# Mutating a minibinder against a Leviviricetes coat protein

The target was the coat protein from Leviviricetes.

Target sequence: MSLADPQTVTISGTTTPLPRTSVDQDESEYTSGDGLIKLLVSHAYGKRQRRLVRIDHAKMAADVFKPTENVKVGMSVYTVFDLPPAGYTAAEALAVWSGFNTQLTATSNAVVTKILGGES

Starting binder sequence: SSYRAAREEINRLYEEELERHLRRLLEGDEEEVEEAFRDNAEMHARLQRAKSLEEMLEVMREFVARQ

Structure prediction before any mutation:
Amino acid sequence: MSLADPQTVTISGTTTPLPRTSVDQDESEYTSGDGLIKLLVSHAYGKRQRRLVRIDHAKMAADVFKPTENVKVGMSVYTVFDLPPAGYTAAEALAVWSGFNTQLTATSNAVVTKILGGES
Amino acid sequence: SSYRAAREEINRLYEEELERHLRRLLEGDEEEVEEAFRDNAEMHARLQRAKSLEEMLEVMREFVARQ
């Protein structure tokens, strides 16, 4: 079973469909029609079970050193679930992630906003 | 232009290093993962302090070369 096709993401009030563009045994990729937004889901199974969920975002922008040049810039946001081979059910791992997410986004994303401003 | 070509080379090297960084996080043991976090933080701090494309390129070439 795989994630739904398409996936969607809402950024700055705009909801963008991300059709599945690639699938492998342990990896799937979902990409917007203009290629500027990508969702990647990947799994690694070794001494630990590790699961990656990654959003890539790109845009055209004026270059920071030479503003007359329009260049493609990009960023990524991702989460790695780093699990032991046994000892956490899916529900237990979800609860840990949910608590983490709630702290990051509480009070209108105050923690994330401070981190993006360089606080620690 | 040669400016744009330099910017594209920086982007290419950065993408290469990002993929290596994520592979270390997914496949590395605890010690490798801790080292990956330190390397990544150092690289970004140096990139943030760079004052020119030339300085950014030097940083990227150094980190890609570290293996």

All structures and binding effects described here were computed, not measured.

1. The first mutant carried L26I, in the binder's first helix. The starting design could not be placed reliably on the target, so L26 had no assignable contacts. The mutant's predicted hold on the target was weaker, and the starting design was retained. Its placement was also uncertain, leaving no contacts to explain the difference.

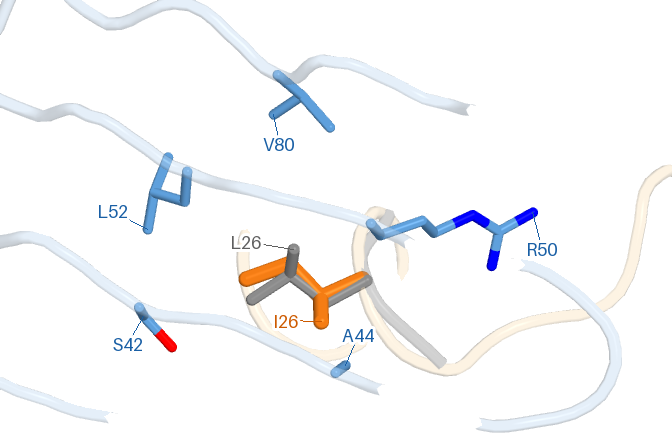
Binder mutation L26I, with the old side chain in gray, the new one in orange, and target residues including A44, R50 and L52 in blue. Here and below, any dashes link polar atoms that lie close in one sampled model; a bond that most other predictions lack is treated as absent in the text.

2. S1N changed the binder's amino terminus, and L26F put an aromatic ring on the first helix. Neither old residue had known partners. The prediction was reduced binding, and the pair was dropped. No dependable binding position emerged, and the two effects could not be separated.

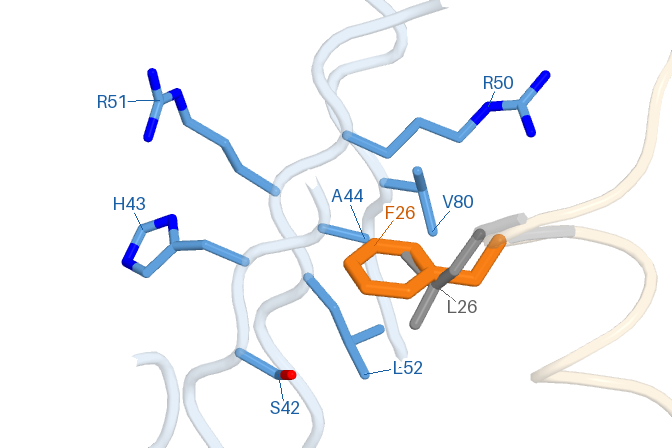
L26F beside target residues including H43, A44, R50, L52 and V80.

3. M56Q replaced a third-helix methionine, whose contacts were likewise unknown, with a polar residue of similar length. Predicted affinity increased, and this became the best design so far. The binder now adopted a well-defined position, with Q56 against target F65. Glutamine may have suited a partly exposed site, lying against the ring while offering its amide to water.

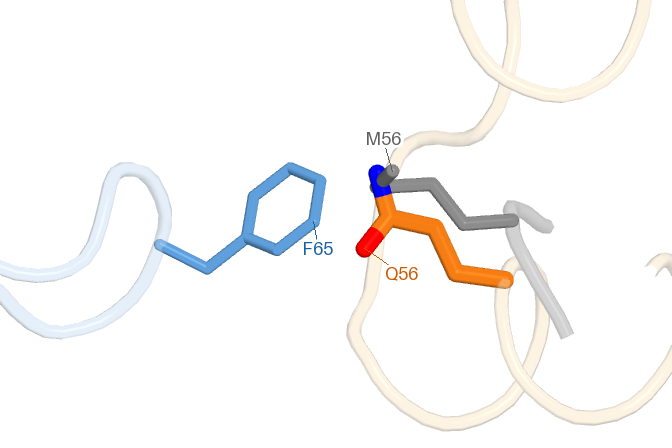
M56Q beside target F65.

4. Y3R replaced a first-helix tyrosine that hydrogen-bonded to target D63 and lay against target D63, K66 and E69. Modelling indicated greatly impaired binding, and the mutation was discarded. The binder no longer had a clear position. Despite the acidic neighbors, a positive charge apparently could not substitute for the ring and its hydroxyl.

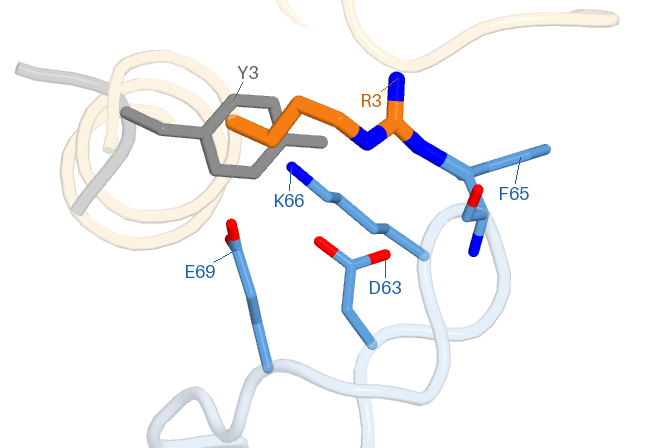
Y3R among target D63, F65, K66 and E69.

5. G28I altered a loop glycine that formed a backbone hydrogen bond to target R50. For this binder, the mutation was predicted to hinder binding severely, so glycine stayed. The complex became uncertain, perhaps because branched isoleucine could not adopt the backbone shape that glycine allowed.

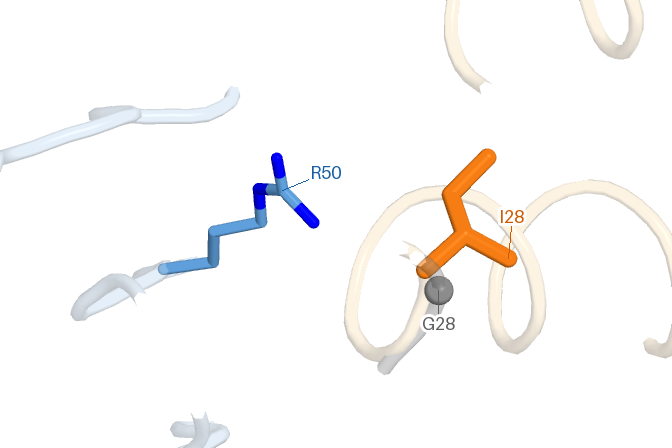
G28I beside target R50.

6. S1D was combined with R7K. Binder S1 only grazed target E69, whereas R7, on the first helix, formed a salt bridge with target D63 and rested on target V71. The computed hold was weaker, and neither mutation was kept. No reliable placement remained. Repulsion between the new aspartate and target E69, or loss of the salt bridge, could have contributed.

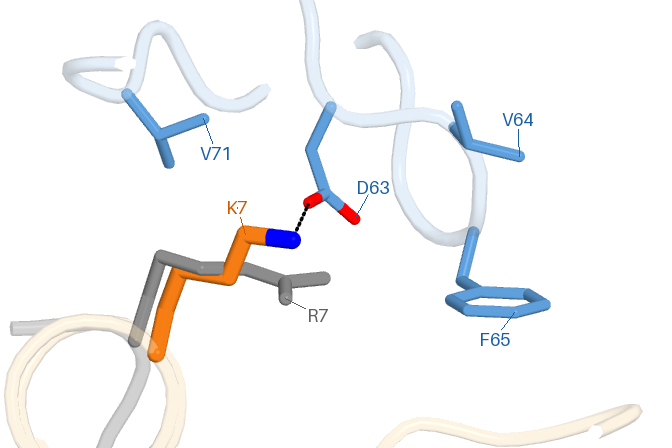
R7K near target D63, V64, F65 and V71.

7. L22R put a charge on the first helix where leucine lay against target R54 and Y78. The prediction was sharply reduced binding, and the mutant was set aside. It had no settled position, plausibly because it exchanged nonpolar packing for a positive charge beside the target's arginine.

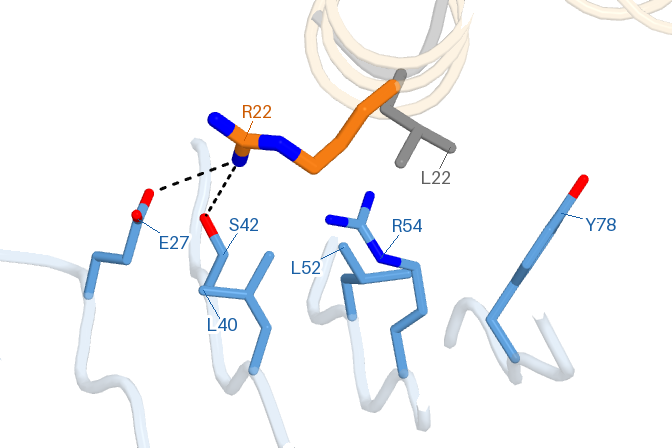
L22R with target residues including L40, L52, R54 and Y78.

8. L53M changed a third-helix leucine that just reached target F65. Predicted affinity was roughly maintained, and the best design so far stood. Methionine made the same marginal contact, suggesting that either nonpolar side chain served at this edge.

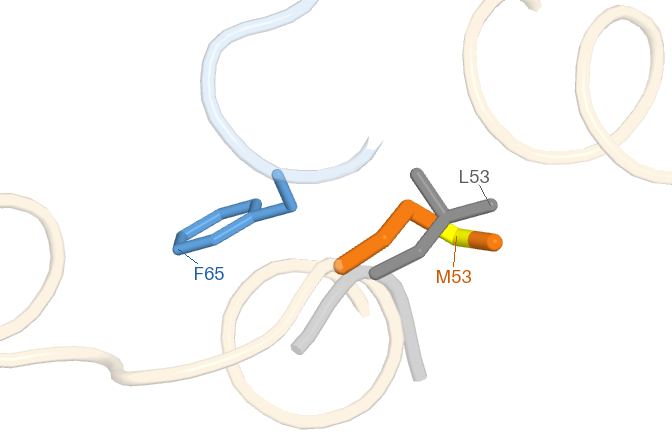
L53M beside target F65.

9. L26E and L53D made two leucines acidic. Binder L26 sat against target R50 and L52, while L53 brushed target F65. Modelling indicated heavily impaired binding, and both leucines were retained. The mutant could not be placed with confidence. Charge at a nonpolar contact was a likely cost, although either site could have been responsible.

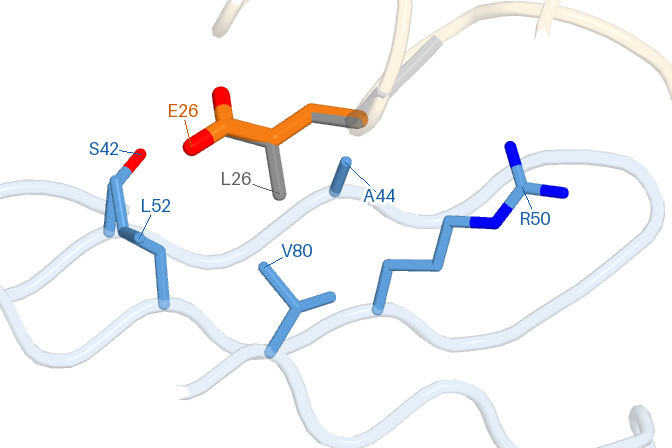
L26E, overlaid on the earlier design's pose, near target S42, A44, R50, L52 and V80.

10. R4A accompanied L22E on the first helix. Binder R4 formed a salt bridge with target E69 and a hydrogen bond to the backbone of target N70, while L22 contacted target R54 and Y78. The pair was expected to hinder binding greatly and was dropped. The binding position became uncertain. Removing the arginine's polar links, disrupting the leucine's packing, or both could account for this.

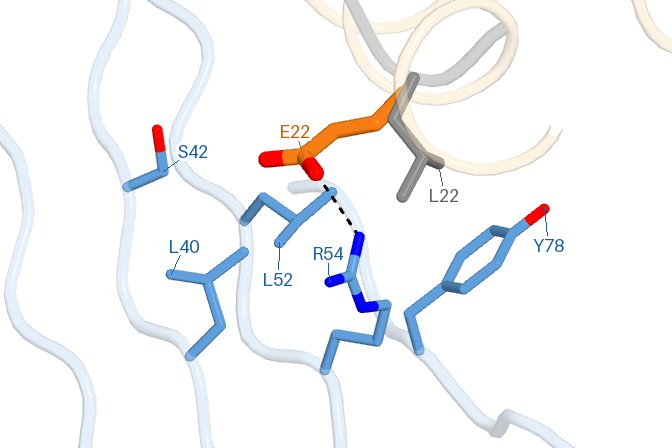
L22E near target L40, S42, L52, R54 and Y78.

11. L26M came with S52D. Binder L26 touched target R50 and L52, and loop residue S52 skimmed target F65. The predicted hold was essentially unchanged, so neither was adopted. M26 reached target H43, A44, R50, R51, L52 and V80 and made a backbone hydrogen bond to R50. Binder D52 stayed peripheral, and Y3 lost its packing against target E69. Methionine seemed tolerated, but its wider reach brought the pair no net gain.

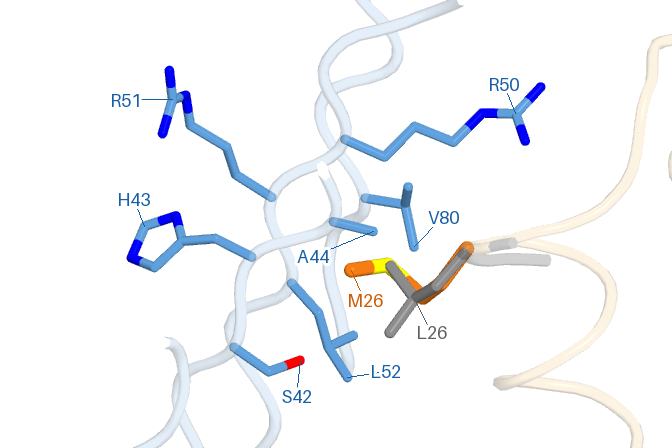
L26M among target residues including H43, A44, R50, R51, L52 and V80.

12. L25M was paired with L53F. On the first helix, L25 made a backbone hydrogen bond to target R50, while L53 lightly touched target F65. The prediction was far poorer binding, and the pair was discarded. With no trustworthy complex, the contacts could not explain the loss.

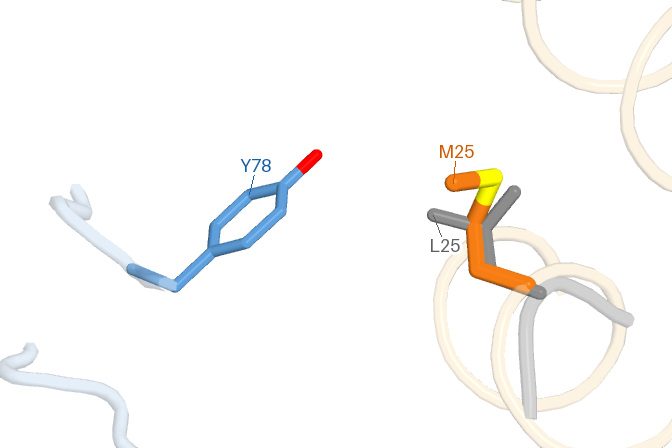
L25M beside target Y78.

13. H21F and L22F placed adjacent phenylalanines on the first helix. Binder H21 scarcely reached target Y78, and L22 lay against target R54 and Y78. Predicted affinity increased greatly, making this the best design so far. F22 added target L52 to the earlier contacts, and binder L25 now rested on target Y78 and V80, while F21 remained marginal. The larger ring at position 22 probably filled the surface of the target's strands better, although neither mutation was tested alone.

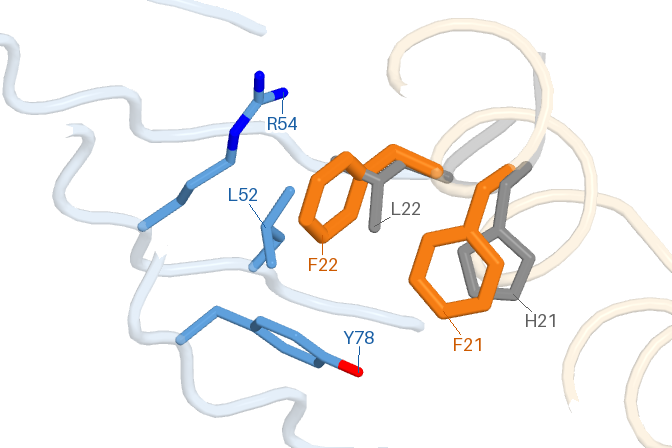
H21F and L22F with target L52, R54 and Y78.

14. L25Y replaced the leucine that now contacted target Y78 and V80 and made a backbone hydrogen bond to target R50. Modelling indicated improved binding, and the mutation was carried forward. Y25 kept the hydrogen bond and the V80 contact but no longer packed against Y78, while binder L26 shifted its packing from target R50 to V80. The gain may have reflected a better seating of this end of the helix.

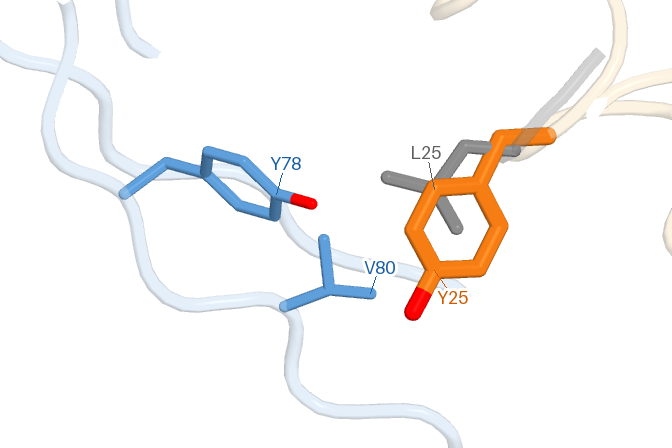
L25Y beside target Y78 and V80.

15. Y3E put an acid in place of the tyrosine that hydrogen-bonded to target D63 and nestled against target D63, K66 and E69. It was predicted to hinder binding strongly, so tyrosine stayed. E3 touched only target K66, forming a salt bridge. Binder S1 gained a hydrogen bond to target E69, and binder L53 settled against target F65. These gains apparently could not repay the loss of the tyrosine, consistent with Y3R.

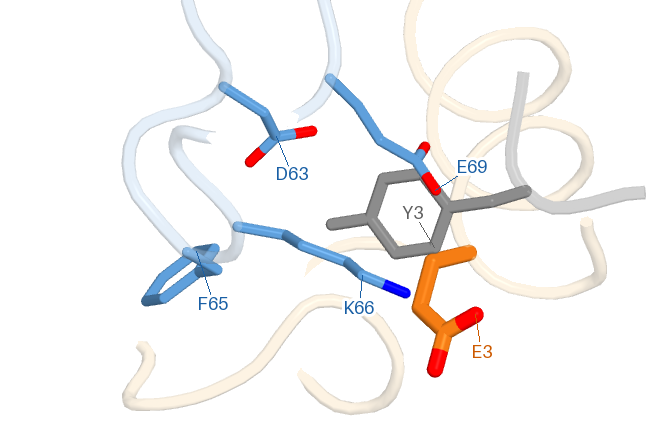
Y3E among target D63, F65, K66 and E69.

16. L18K was combined with H44Q. First-helix L18 made only glancing contact with target R54 and S76, and second-helix H44 had no persistent target partner. The predicted hold was stronger, and both mutations joined the best design so far. K18 formed a salt bridge with target D56 and a hydrogen bond to target S76, while Q44 made no lasting contact. The new bonds plausibly outweighed repulsion from nearby target R54, though H44Q could have contributed indirectly.

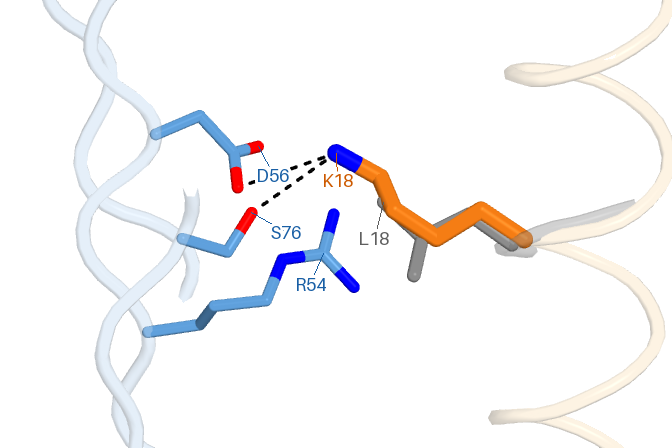
L18K near target R54, D56 and S76.

17. R7K was now tested alone, replacing the arginine that paired with target D63 and touched target V71. The prediction was little change in binding, and arginine was retained. Lysine kept the V71 contact without the salt bridge, which therefore seemed dispensable here. This cast suspicion on S1D in mutant 6, although the surrounding design had since changed.

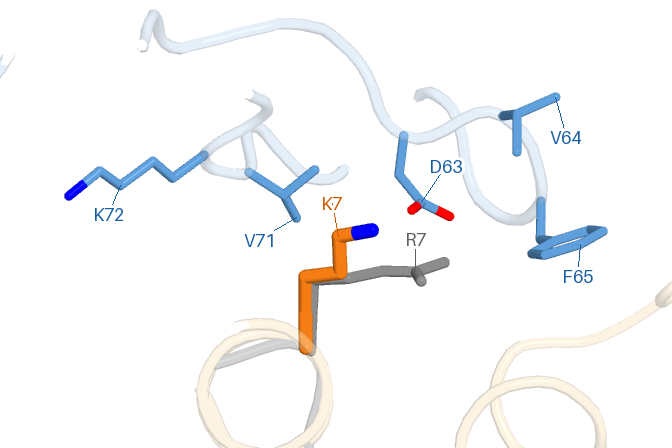
R7K with target D63, V64, F65, V71 and K72.

18. L26R came with K51E. Binder L26 lay against target L52 and V80 and made a backbone hydrogen bond to target R50, while loop residue K51 grazed target F65. Predicted affinity decreased steeply, and the pair was dropped. R26 formed a salt bridge with target E27 and touched target A44 but lost the leucine's contacts, while binder E51 remained marginal. Leaving the nonpolar patch was the likelier cause, though it was not isolated.

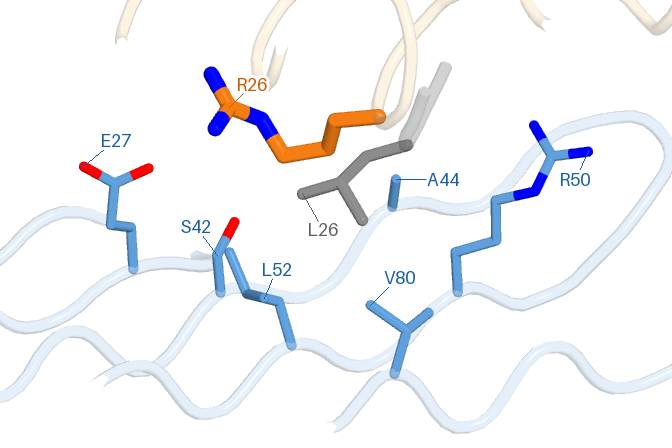
L26R near target residues including E27, A44, R50, L52 and V80.

19. E27R and G28L altered the end of the first helix and the following loop. Binder E27 brushed target A44 and R50, and G28 made its backbone hydrogen bond to target R50. Modelling indicated severely impaired binding, and neither was kept. The binder lost its defined position. As with G28I, replacing glycine may have distorted the turn, but E27R could also have mattered.

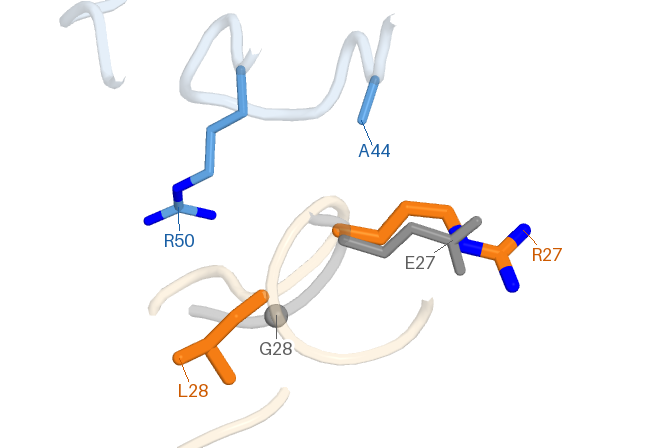
E27R and G28L beside target A44 and R50.

The best design overall was mutant 16, which carried L18K, H21F, L22F, L25Y, H44Q and M56Q. It was predicted to bind far better than the starting design, with a confidently modelled interface.

Final binder sequence: SSYRAAREEINRLYEEEKERFFRRYLEGDEEEVEEAFRDNAEMQARLQRAKSLEEQLEVMREFVARQ

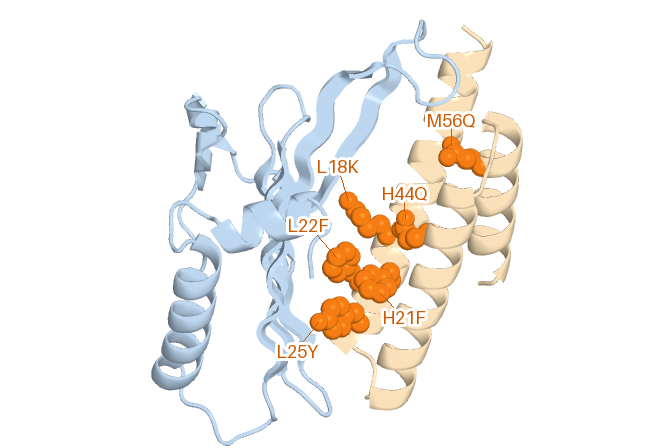
The final complex, with the target in pale blue, the binder in pale orange, and side chains that differ from the start as orange spheres.

The predictions favored an interface carried mainly by the binder's first helix. At one end, they preferred bulky, uncharged side chains over target L52, R54, Y78 and V80: phenylalanine at 22, tyrosine at 25, and leucine or possibly methionine at 26. Binder residues 25, 26 and a glycine at 28 held target R50 through backbone hydrogen bonds. The middle of the helix suited polar residues, with binder K18 meeting target D56 and S76, binder E19 pairing with target R54, and binder N11 bonding to the backbone of target K72. Near the amino terminus, the predictions favored tyrosine at 3 against target D63, K66 and E69, with binder S1, R4 and R7 adding polar links. On the third helix, they preferred glutamine at 56 against target F65.

The changes to avoid, on these predictions, were charges at binder positions 3 and 22, probably also at 26, and a bulky replacement for G28. New salt bridges accompanied a predicted gain where the old residue had made little contact, and predicted losses where they displaced established packing.